The target is a putative quinol monooxygenase from Flavobacterium, possibly a single domain of it, and the binder is a nanobody (VHH).

Target sequence: MITVTGTFTVKKNKIEEFQTGTLELQNASLNTDKGCIEYKFHQQQDAPENFFVYEIWDEMASLELHGASQHFNKFSKLLEGNLDKELDIRIYNTI

Starting design: DVQLQASGGGSVQAGGSLRLSCVASQNIDDNWVLGWYRQVPGSQRERVALILEWAILYAGSVEGRFTISRDNAKNSIYLQMNNLKPEDSAVYYCRAVKDEIYWGQGTQVTVSS

Folding the sequences together gives this model.
Amino acid sequence: MITVTGTFTVKKNKIEEFQTGTLELQNASLNTDKGCIEYKFHQQQDAPENFFVYEIWDEMASLELHGASQHFNKFSKLLEGNLDKELDIRIYNTI
Amino acid sequence: DVQLQASGGGSVQAGGSLRLSCVASQNIDDNWVLGWYRQVPGSQRERVALILEWAILYAGSVEGRFTISRDNAKNSIYLQMNNLKPEDSAVYYCRAVKDEIYWGQGTQVTVSS
């Protein structure tokens, strides 16, 4: 199993759009992506422009197929031009 | 069905450089997940580098030394390997993912001390 974490900061005028877009991506990933065990977005309590995602996948191949999916590509379009900081994505082997 | 042809392997002394190439038999675009893996005999294939639409990820052991890139017009994936170490010796495989997972045949890289 693998764990993926991601952090990103959106422009403040885009917070509501990202609240909707992250929930759409979360639901599509859980409902349609083979091997998706966990997929959950979070916002920082005192800085809602800061988003965190926690994902668990059964294997690396499942994550790669997710990255090529239509719902992931839709979310990638939302990211374009709307981030204040660089994305930080990390992949871990689950012990 | 997509076929991937890897090339550019060879023998080099430690500290040297090599550039691996992988050509796809079909058009690739930004929606494809592309990567390089490597395998030492008796071990599982390990991820070296991935390109996703929004990020490039490297194995910690190669970060700062290797650069993955793509040229969609040439249907090609590249791995520039600088400051090579004996530990980098392996068979290198390119990988492309869209609807299915496709592997290249592999190209041998041998780094001598």

Residues are numbered sequentially along each chain, not by an antibody scheme. All structures and binding effects here are computed estimates that experiments would still have to confirm.

The starting design sits against a helical face of the target and a neighboring strand. The target's Glu64 accepts a hydrogen bond from the binder's framework Tyr37 and forms a salt bridge with Arg95 in CDR3. From the same loop, Val97 lies against target Glu64 and Leu65, and Ile101 against Ala61. In CDR1, Asn31 hydrogen-bonds to target Asn73, while Val33 covers Glu64, Gly67 and Ala68. In CDR2, Glu53 pairs with target Lys77, and Trp54 and Leu57 share a hydrophobic patch made of target Phe72, Leu87, Ile89 and Ile91. Each variant is built on, and compared with, the working design, meaning the best one so far.

Which direction does affinity for the target move with Leu57Tyr/Glu100Trp?

Prediction: Downward. Leu57 rests on target Ile89 and Ile91, whereas Glu100 in CDR3 has no lasting contact. With both replaced by aromatics, the model cannot place the binder reliably. This pair alone cannot show which substitution is responsible.

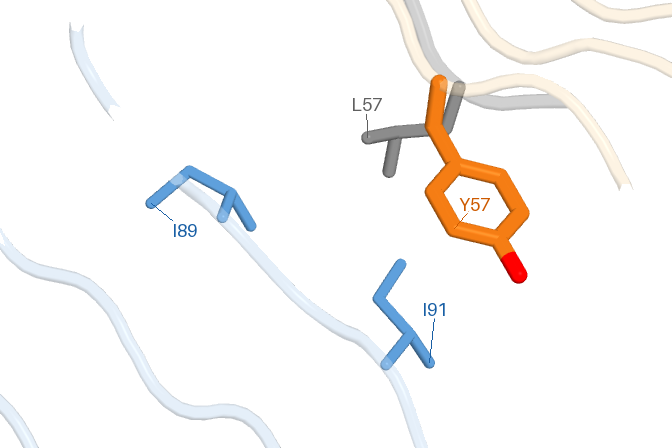
Leu57Tyr beside target Ile89 and Ile91, with the old side chain in gray, the new one in orange and target residues in blue. Each close-up shows one of several predicted models, with close polar atoms joined by dashes; the discussion ignores those that don't recur across predictions.

Would Leu57Tyr alone count as an affinity-maturing change?

Prediction: No, it erodes affinity. The binding mode again becomes uncertain, so Trp100 is not needed for a loss. A long ring with a polar tip may fit the two target isoleucines less well than leucine does.

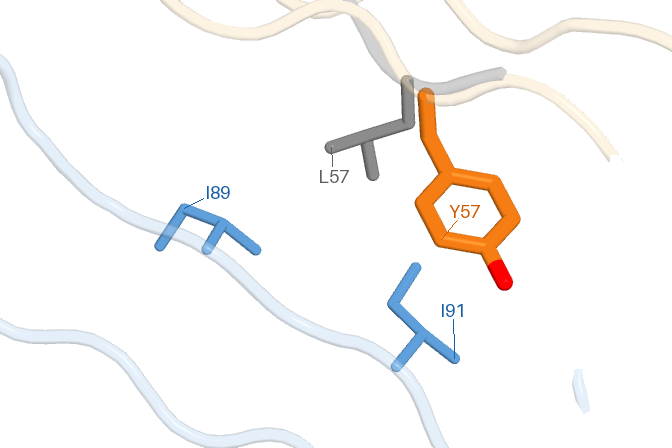
Leu57Tyr with target Ile89 and Ile91.

For the Val33Tyr/Glu100Arg variant, in which direction does binding change, if at all?

Prediction: Downward; binding deteriorates. Val33 lies on the target helix at Gly67 and Ala68, whose tiny side chains allow a close approach. Tyrosine could crowd that spot, but the variant has no dependable placement and the charge reversal at position 100 may also contribute.

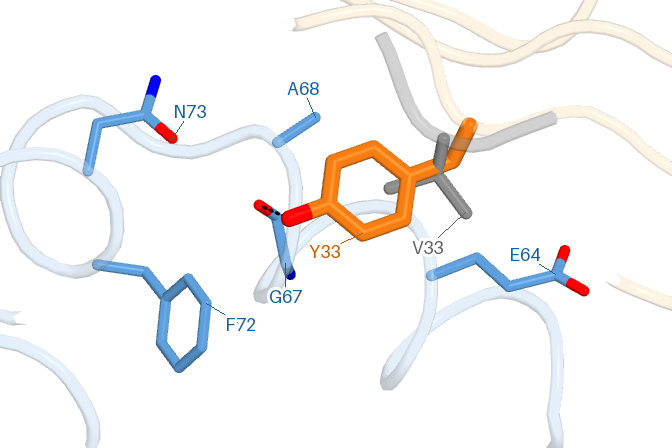
Val33Tyr near target Glu64, Gly67, Ala68, Phe72 and Asn73.

Which way does affinity go with Asn31Asp/Leu57Arg?

Prediction: Downward. No convincing complex emerges. Aspartate lacks the amide hydrogens that Asn31 can offer target Asn73, and arginine brings a charge to the nonpolar Ile89 and Ile91. Either could be costly, and their effects are not separated.

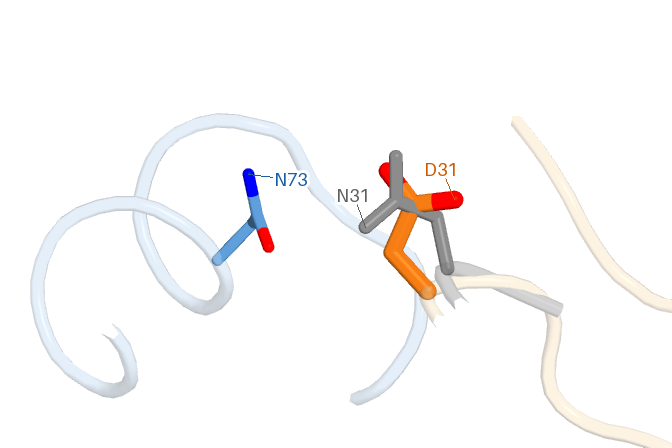
Asn31Asp with target Asn73.

Would Val97Arg mature affinity?

Prediction: No, affinity erodes. Arginine might seem a natural partner for target Glu64, which Val97 touches along with Leu65, yet the binder loses its well-defined position. Arg95 already pairs with that glutamate, and the space may suit only a short side chain.

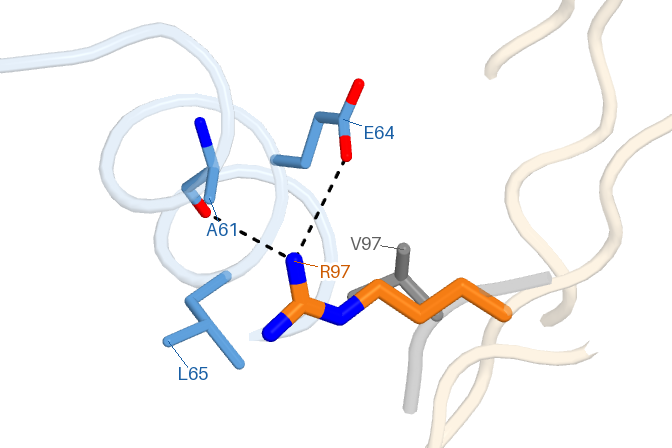
Val97Arg near target Ala61, Glu64 and Leu65.

For the Val97Met variant, how does binding shift?

Prediction: It deteriorates. Methionine keeps the site nonpolar, but the docking is again unresolved. Charge therefore cannot be the whole problem at position 97; valine's size or shape probably matters against target Glu64 and Leu65.

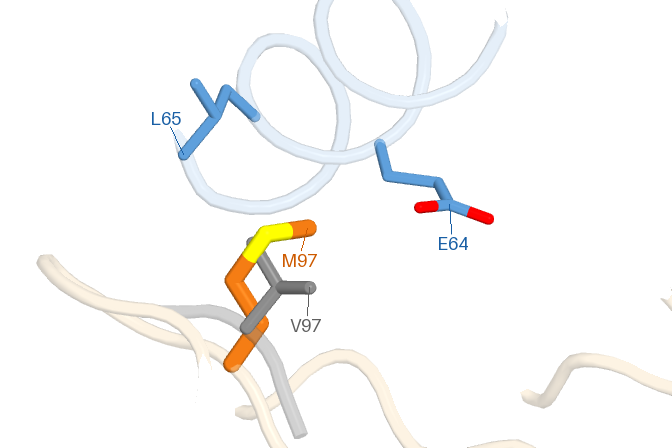
Val97Met with target Glu64 and Leu65.

Which direction does affinity move with Trp54Leu/Lys98Arg?

Prediction: Upward. Trp54 touched target Phe72, Leu87 and Ile89 and hydrogen-bonded to Ser76. Leucine gives up that bond and Ile89, settling among Phe72, Ser76, Leu79 and Leu87. In CDR3, Lys98 only grazed target Leu65 and Ala68, whereas arginine hydrogen-bonds to the Ala68 backbone. Either substitution could account for the gain, and both enter the working design.

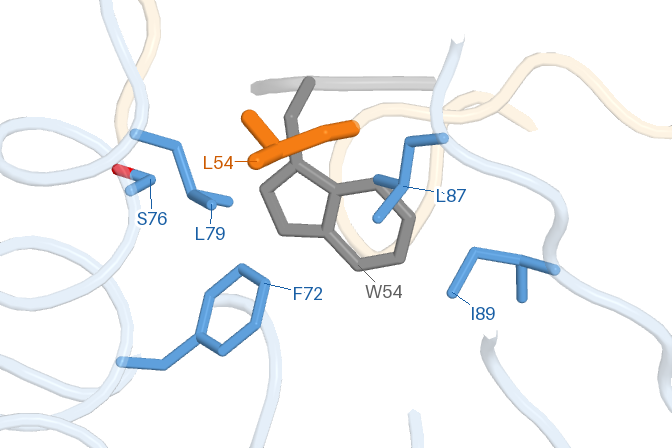
Trp54Leu among target Phe72, Ser76, Leu79, Leu87 and Ile89.

Is the reversion Leu54Trp, with Arg98 kept, an affinity-maturing change?

Prediction: No, it lowers affinity. Tryptophan keeps all of leucine's partners, adds target Ile89 and restores the Ser76 hydrogen bond, while the binder's Leu57 regains Ile89. These richer contacts do not explain the loss. Leucine is nevertheless preferred over tryptophan in this background, although Arg98's own contribution remains unknown.

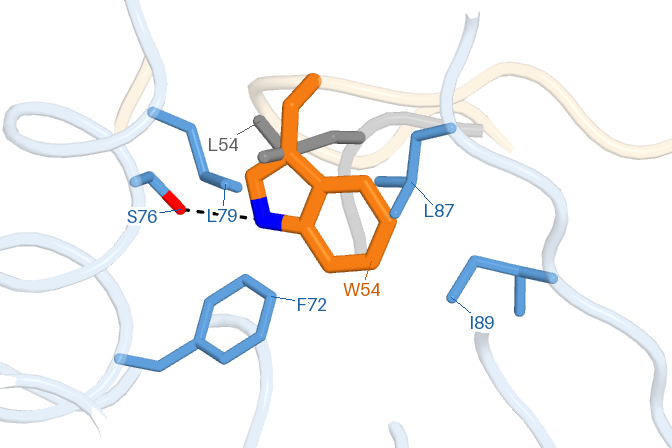
Leu54Trp among target Phe72, Ser76, Leu79, Leu87 and Ile89.

For Val33Tyr on its own, what is the direction of any change in binding?

Prediction: Sharply downward. Valine's fit over target Glu64, Gly67 and Ala68 gives way to a complex that cannot be modelled with confidence. Tyrosine is enough to cause a loss here, supporting the inference that the helix leaves little room for a ring.

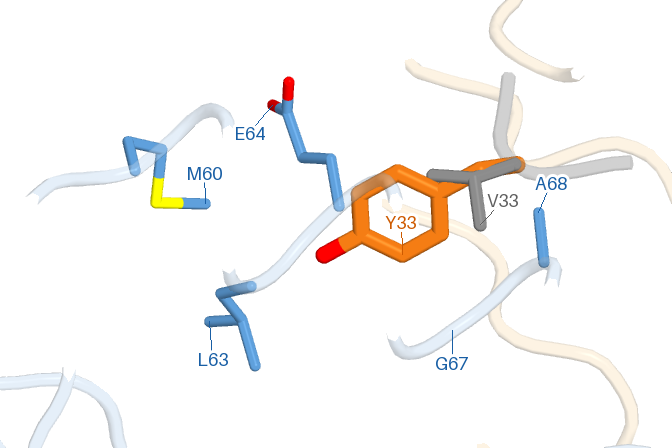
Val33Tyr near target Met60, Leu63, Glu64, Gly67 and Ala68.

Where does affinity go with Leu57Pro?

Prediction: Upward, by a large margin. In the working design Leu57 reaches only target Ile91, while proline touches Ile89 as well. Other binder residues adjust: framework Arg47 meets target Ile91, Ala55 meets Leu87, and Leu54 trades Leu87 for Glu80. Proline is compact and nonpolar and restricts the backbone, so it may hold CDR2 in a shape that suits this surface. Pro57 joins the working design.

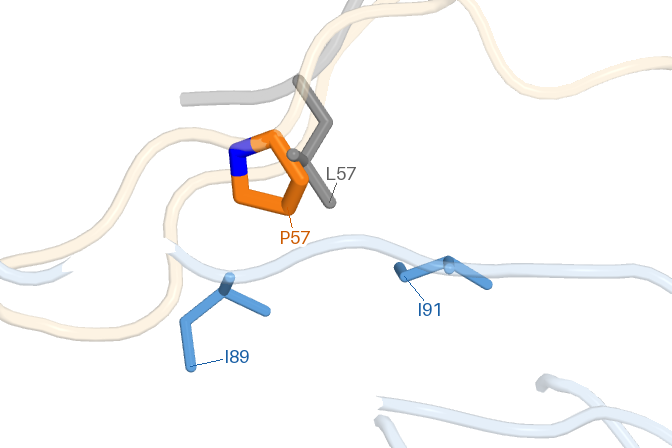
Leu57Pro with target Ile89 and Ile91.

Would Asn31Lys/Leu54Ile be considered affinity-maturing?

Prediction: No, affinity stays about flat. Lysine still touches target Asn73 but loses the hydrogen bond. Where Leu54 met target Leu79 and Glu80, isoleucine meets Phe72, Ser76, Leu79 and Leu87. The binder's Ala55 lets go of Leu87, and its Glu53 leaves Phe72 and nears the like-charged Glu80. Both substitutions may be neutral, or they may offset each other; neither is kept.

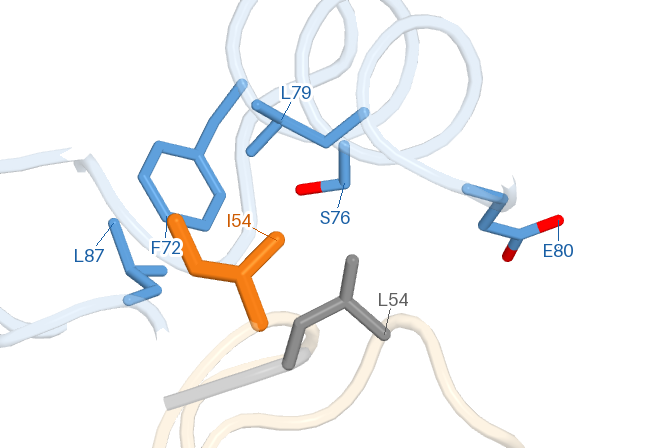
Leu54Ile among target Phe72, Ser76, Leu79, Glu80 and Leu87.

For the Leu50Trp variant, which way does binding change?

Prediction: It deteriorates greatly. Leu50 in CDR2 rests against target Glu64, and with tryptophan the binder finds no reliable seat. That glutamate is already surrounded by the binder's Val33, Tyr37, Arg95 and Val97, so a double ring probably overfills the space.

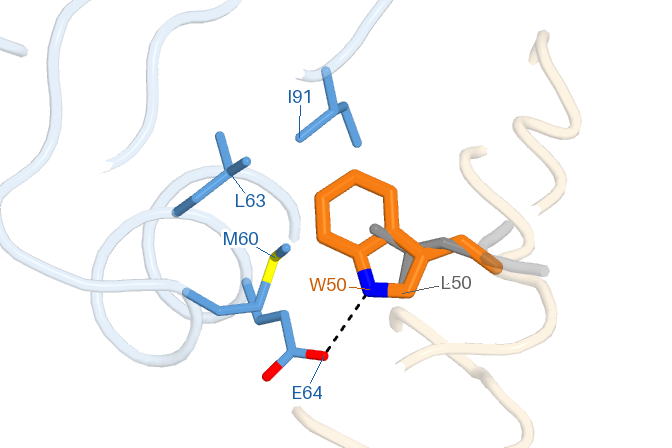
Leu50Trp near target Met60, Leu63, Glu64 and Ile91.

Which direction does affinity take with Val97Tyr?

Prediction: Steeply downward. In place of valine's contact with target Glu64 and Leu65, there is no trustworthy arrangement at all. An aromatic joins arginine and methionine in suggesting that this site resists anything larger than valine.

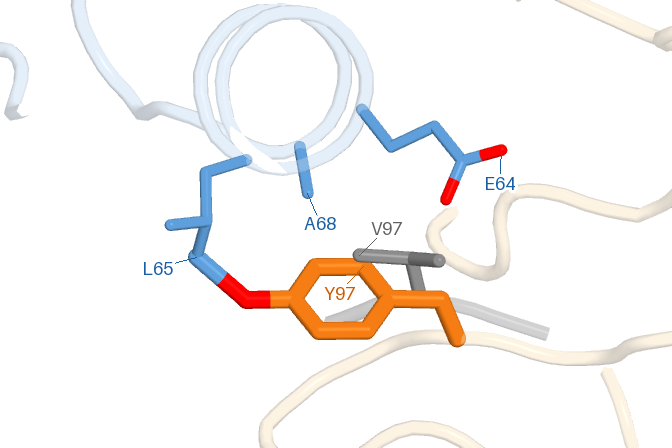
Val97Tyr near target Glu64, Leu65 and Ala68.

Does Ala55Ile mature affinity?

Prediction: No, it weakens binding. Ala55 in CDR2 touches target Leu87 and Ile89. Isoleucine keeps both and adds Phe72, which the binder's Leu52 now reaches too. The contacts offer no explanation for the decline, though a bulky, beta-branched residue might strain the loop.

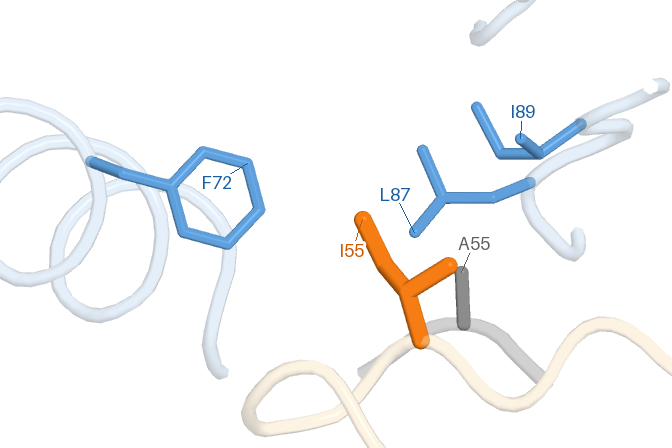
Ala55Ile with target Phe72, Leu87 and Ile89.

For the Glu53Asp variant, does binding move in either direction?

Prediction: No appreciable change. In the working design Glu53 lies against target Phe72 and Ser76. The shorter aspartate hydrogen-bonds to Ser76, but loses Phe72 and sits close to the negatively charged Glu80. Gain and cost may cancel, and Glu53 stays.

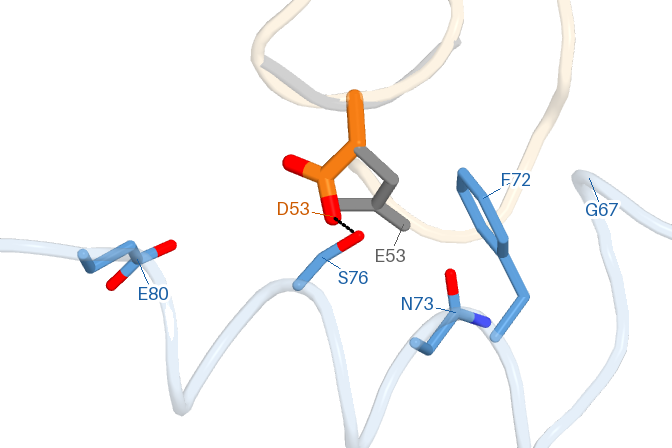
Glu53Asp near target Gly67, Phe72, Asn73, Ser76 and Glu80.

Which way does Val97Ile move affinity?

Prediction: Strongly downward. Isoleucine touches the same target residues as valine, Glu64 and Leu65, so the contacts do not account for the drop. It is only one methylene larger, which suggests a very tight size limit, consistent with every other replacement tried here.

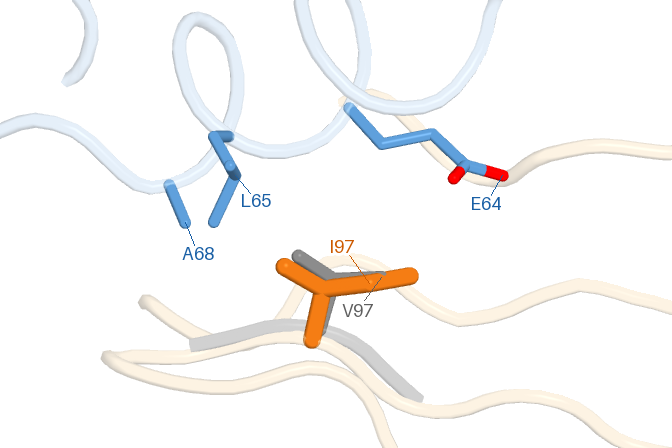
Val97Ile near target Glu64, Leu65 and Ala68.

Would Glu53His be considered an affinity-maturing change?

Prediction: Yes, it matures affinity. Histidine keeps glutamate's contacts with target Phe72 and Ser76, adds Asn73 and hydrogen-bonds to the backbone of Gly67. Its ring can both lie against a surface and donate to a carbonyl, which a carboxylate cannot do. Removing a negative charge from the vicinity of target Glu80 may also help. His53 is carried forward.

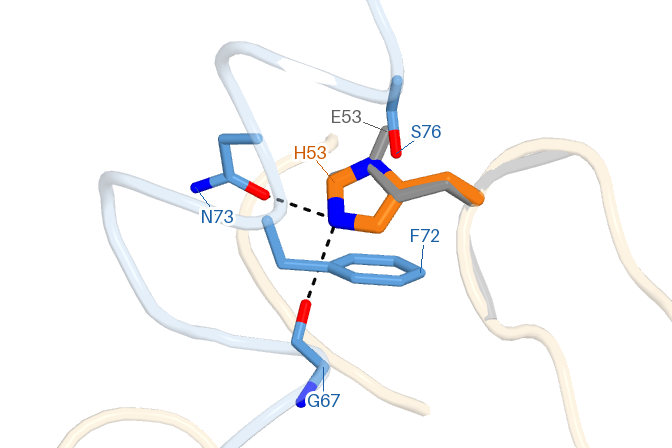
Glu53His among target Gly67, Phe72, Asn73 and Ser76.

The best design overall carries Glu53His/Trp54Leu/Leu57Pro/Lys98Arg. It is predicted to bind far better than the starting design, and its interface is modelled with confidence.

Final design: DVQLQASGGGSVQAGGSLRLSCVASQNIDDNWVLGWYRQVPGSQRERVALILHLAIPYAGSVEGRFTISRDNAKNSIYLQMNNLKPEDSAVYYCRAVRDEIYWGQGTQVTVSS

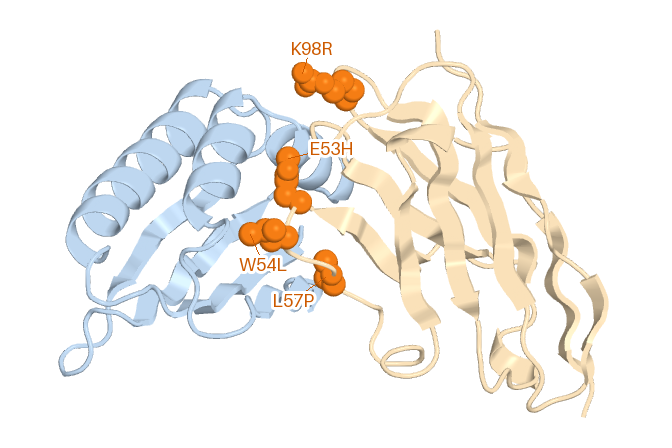
The whole final complex, with the target in pale blue, the binder in pale orange and the side chains that differ from the start as orange spheres.

The predictions favor a binder that surrounds target Glu64, with a hydrogen bond from Tyr37, a salt bridge from Arg95 and modest aliphatic side chains at Val33, Leu50 and Val97. Along the same helical face, Ile101 covers target Ala61, while Asn31 bonds to Asn73 and Arg98 to the Ala68 backbone, though the separate worth of these contacts is untested. At position 53, histidine, which reaches target Phe72 and the Gly67 backbone, is preferred to either acid.

Across the mostly hydrophobic patch from target Leu79 to Ile91, the predictions favor a compact CDR2: leucine at 54, with isoleucine a possible alternative, alanine at 55 and, with the largest single gain, proline at 57. They disfavor aromatics at 33, 50, 54 and 57, isoleucine at 55, and every enlargement tried at 97. On this target, extra bulk and extra contacts often come with weaker predicted binding, and a close fit appears to matter more.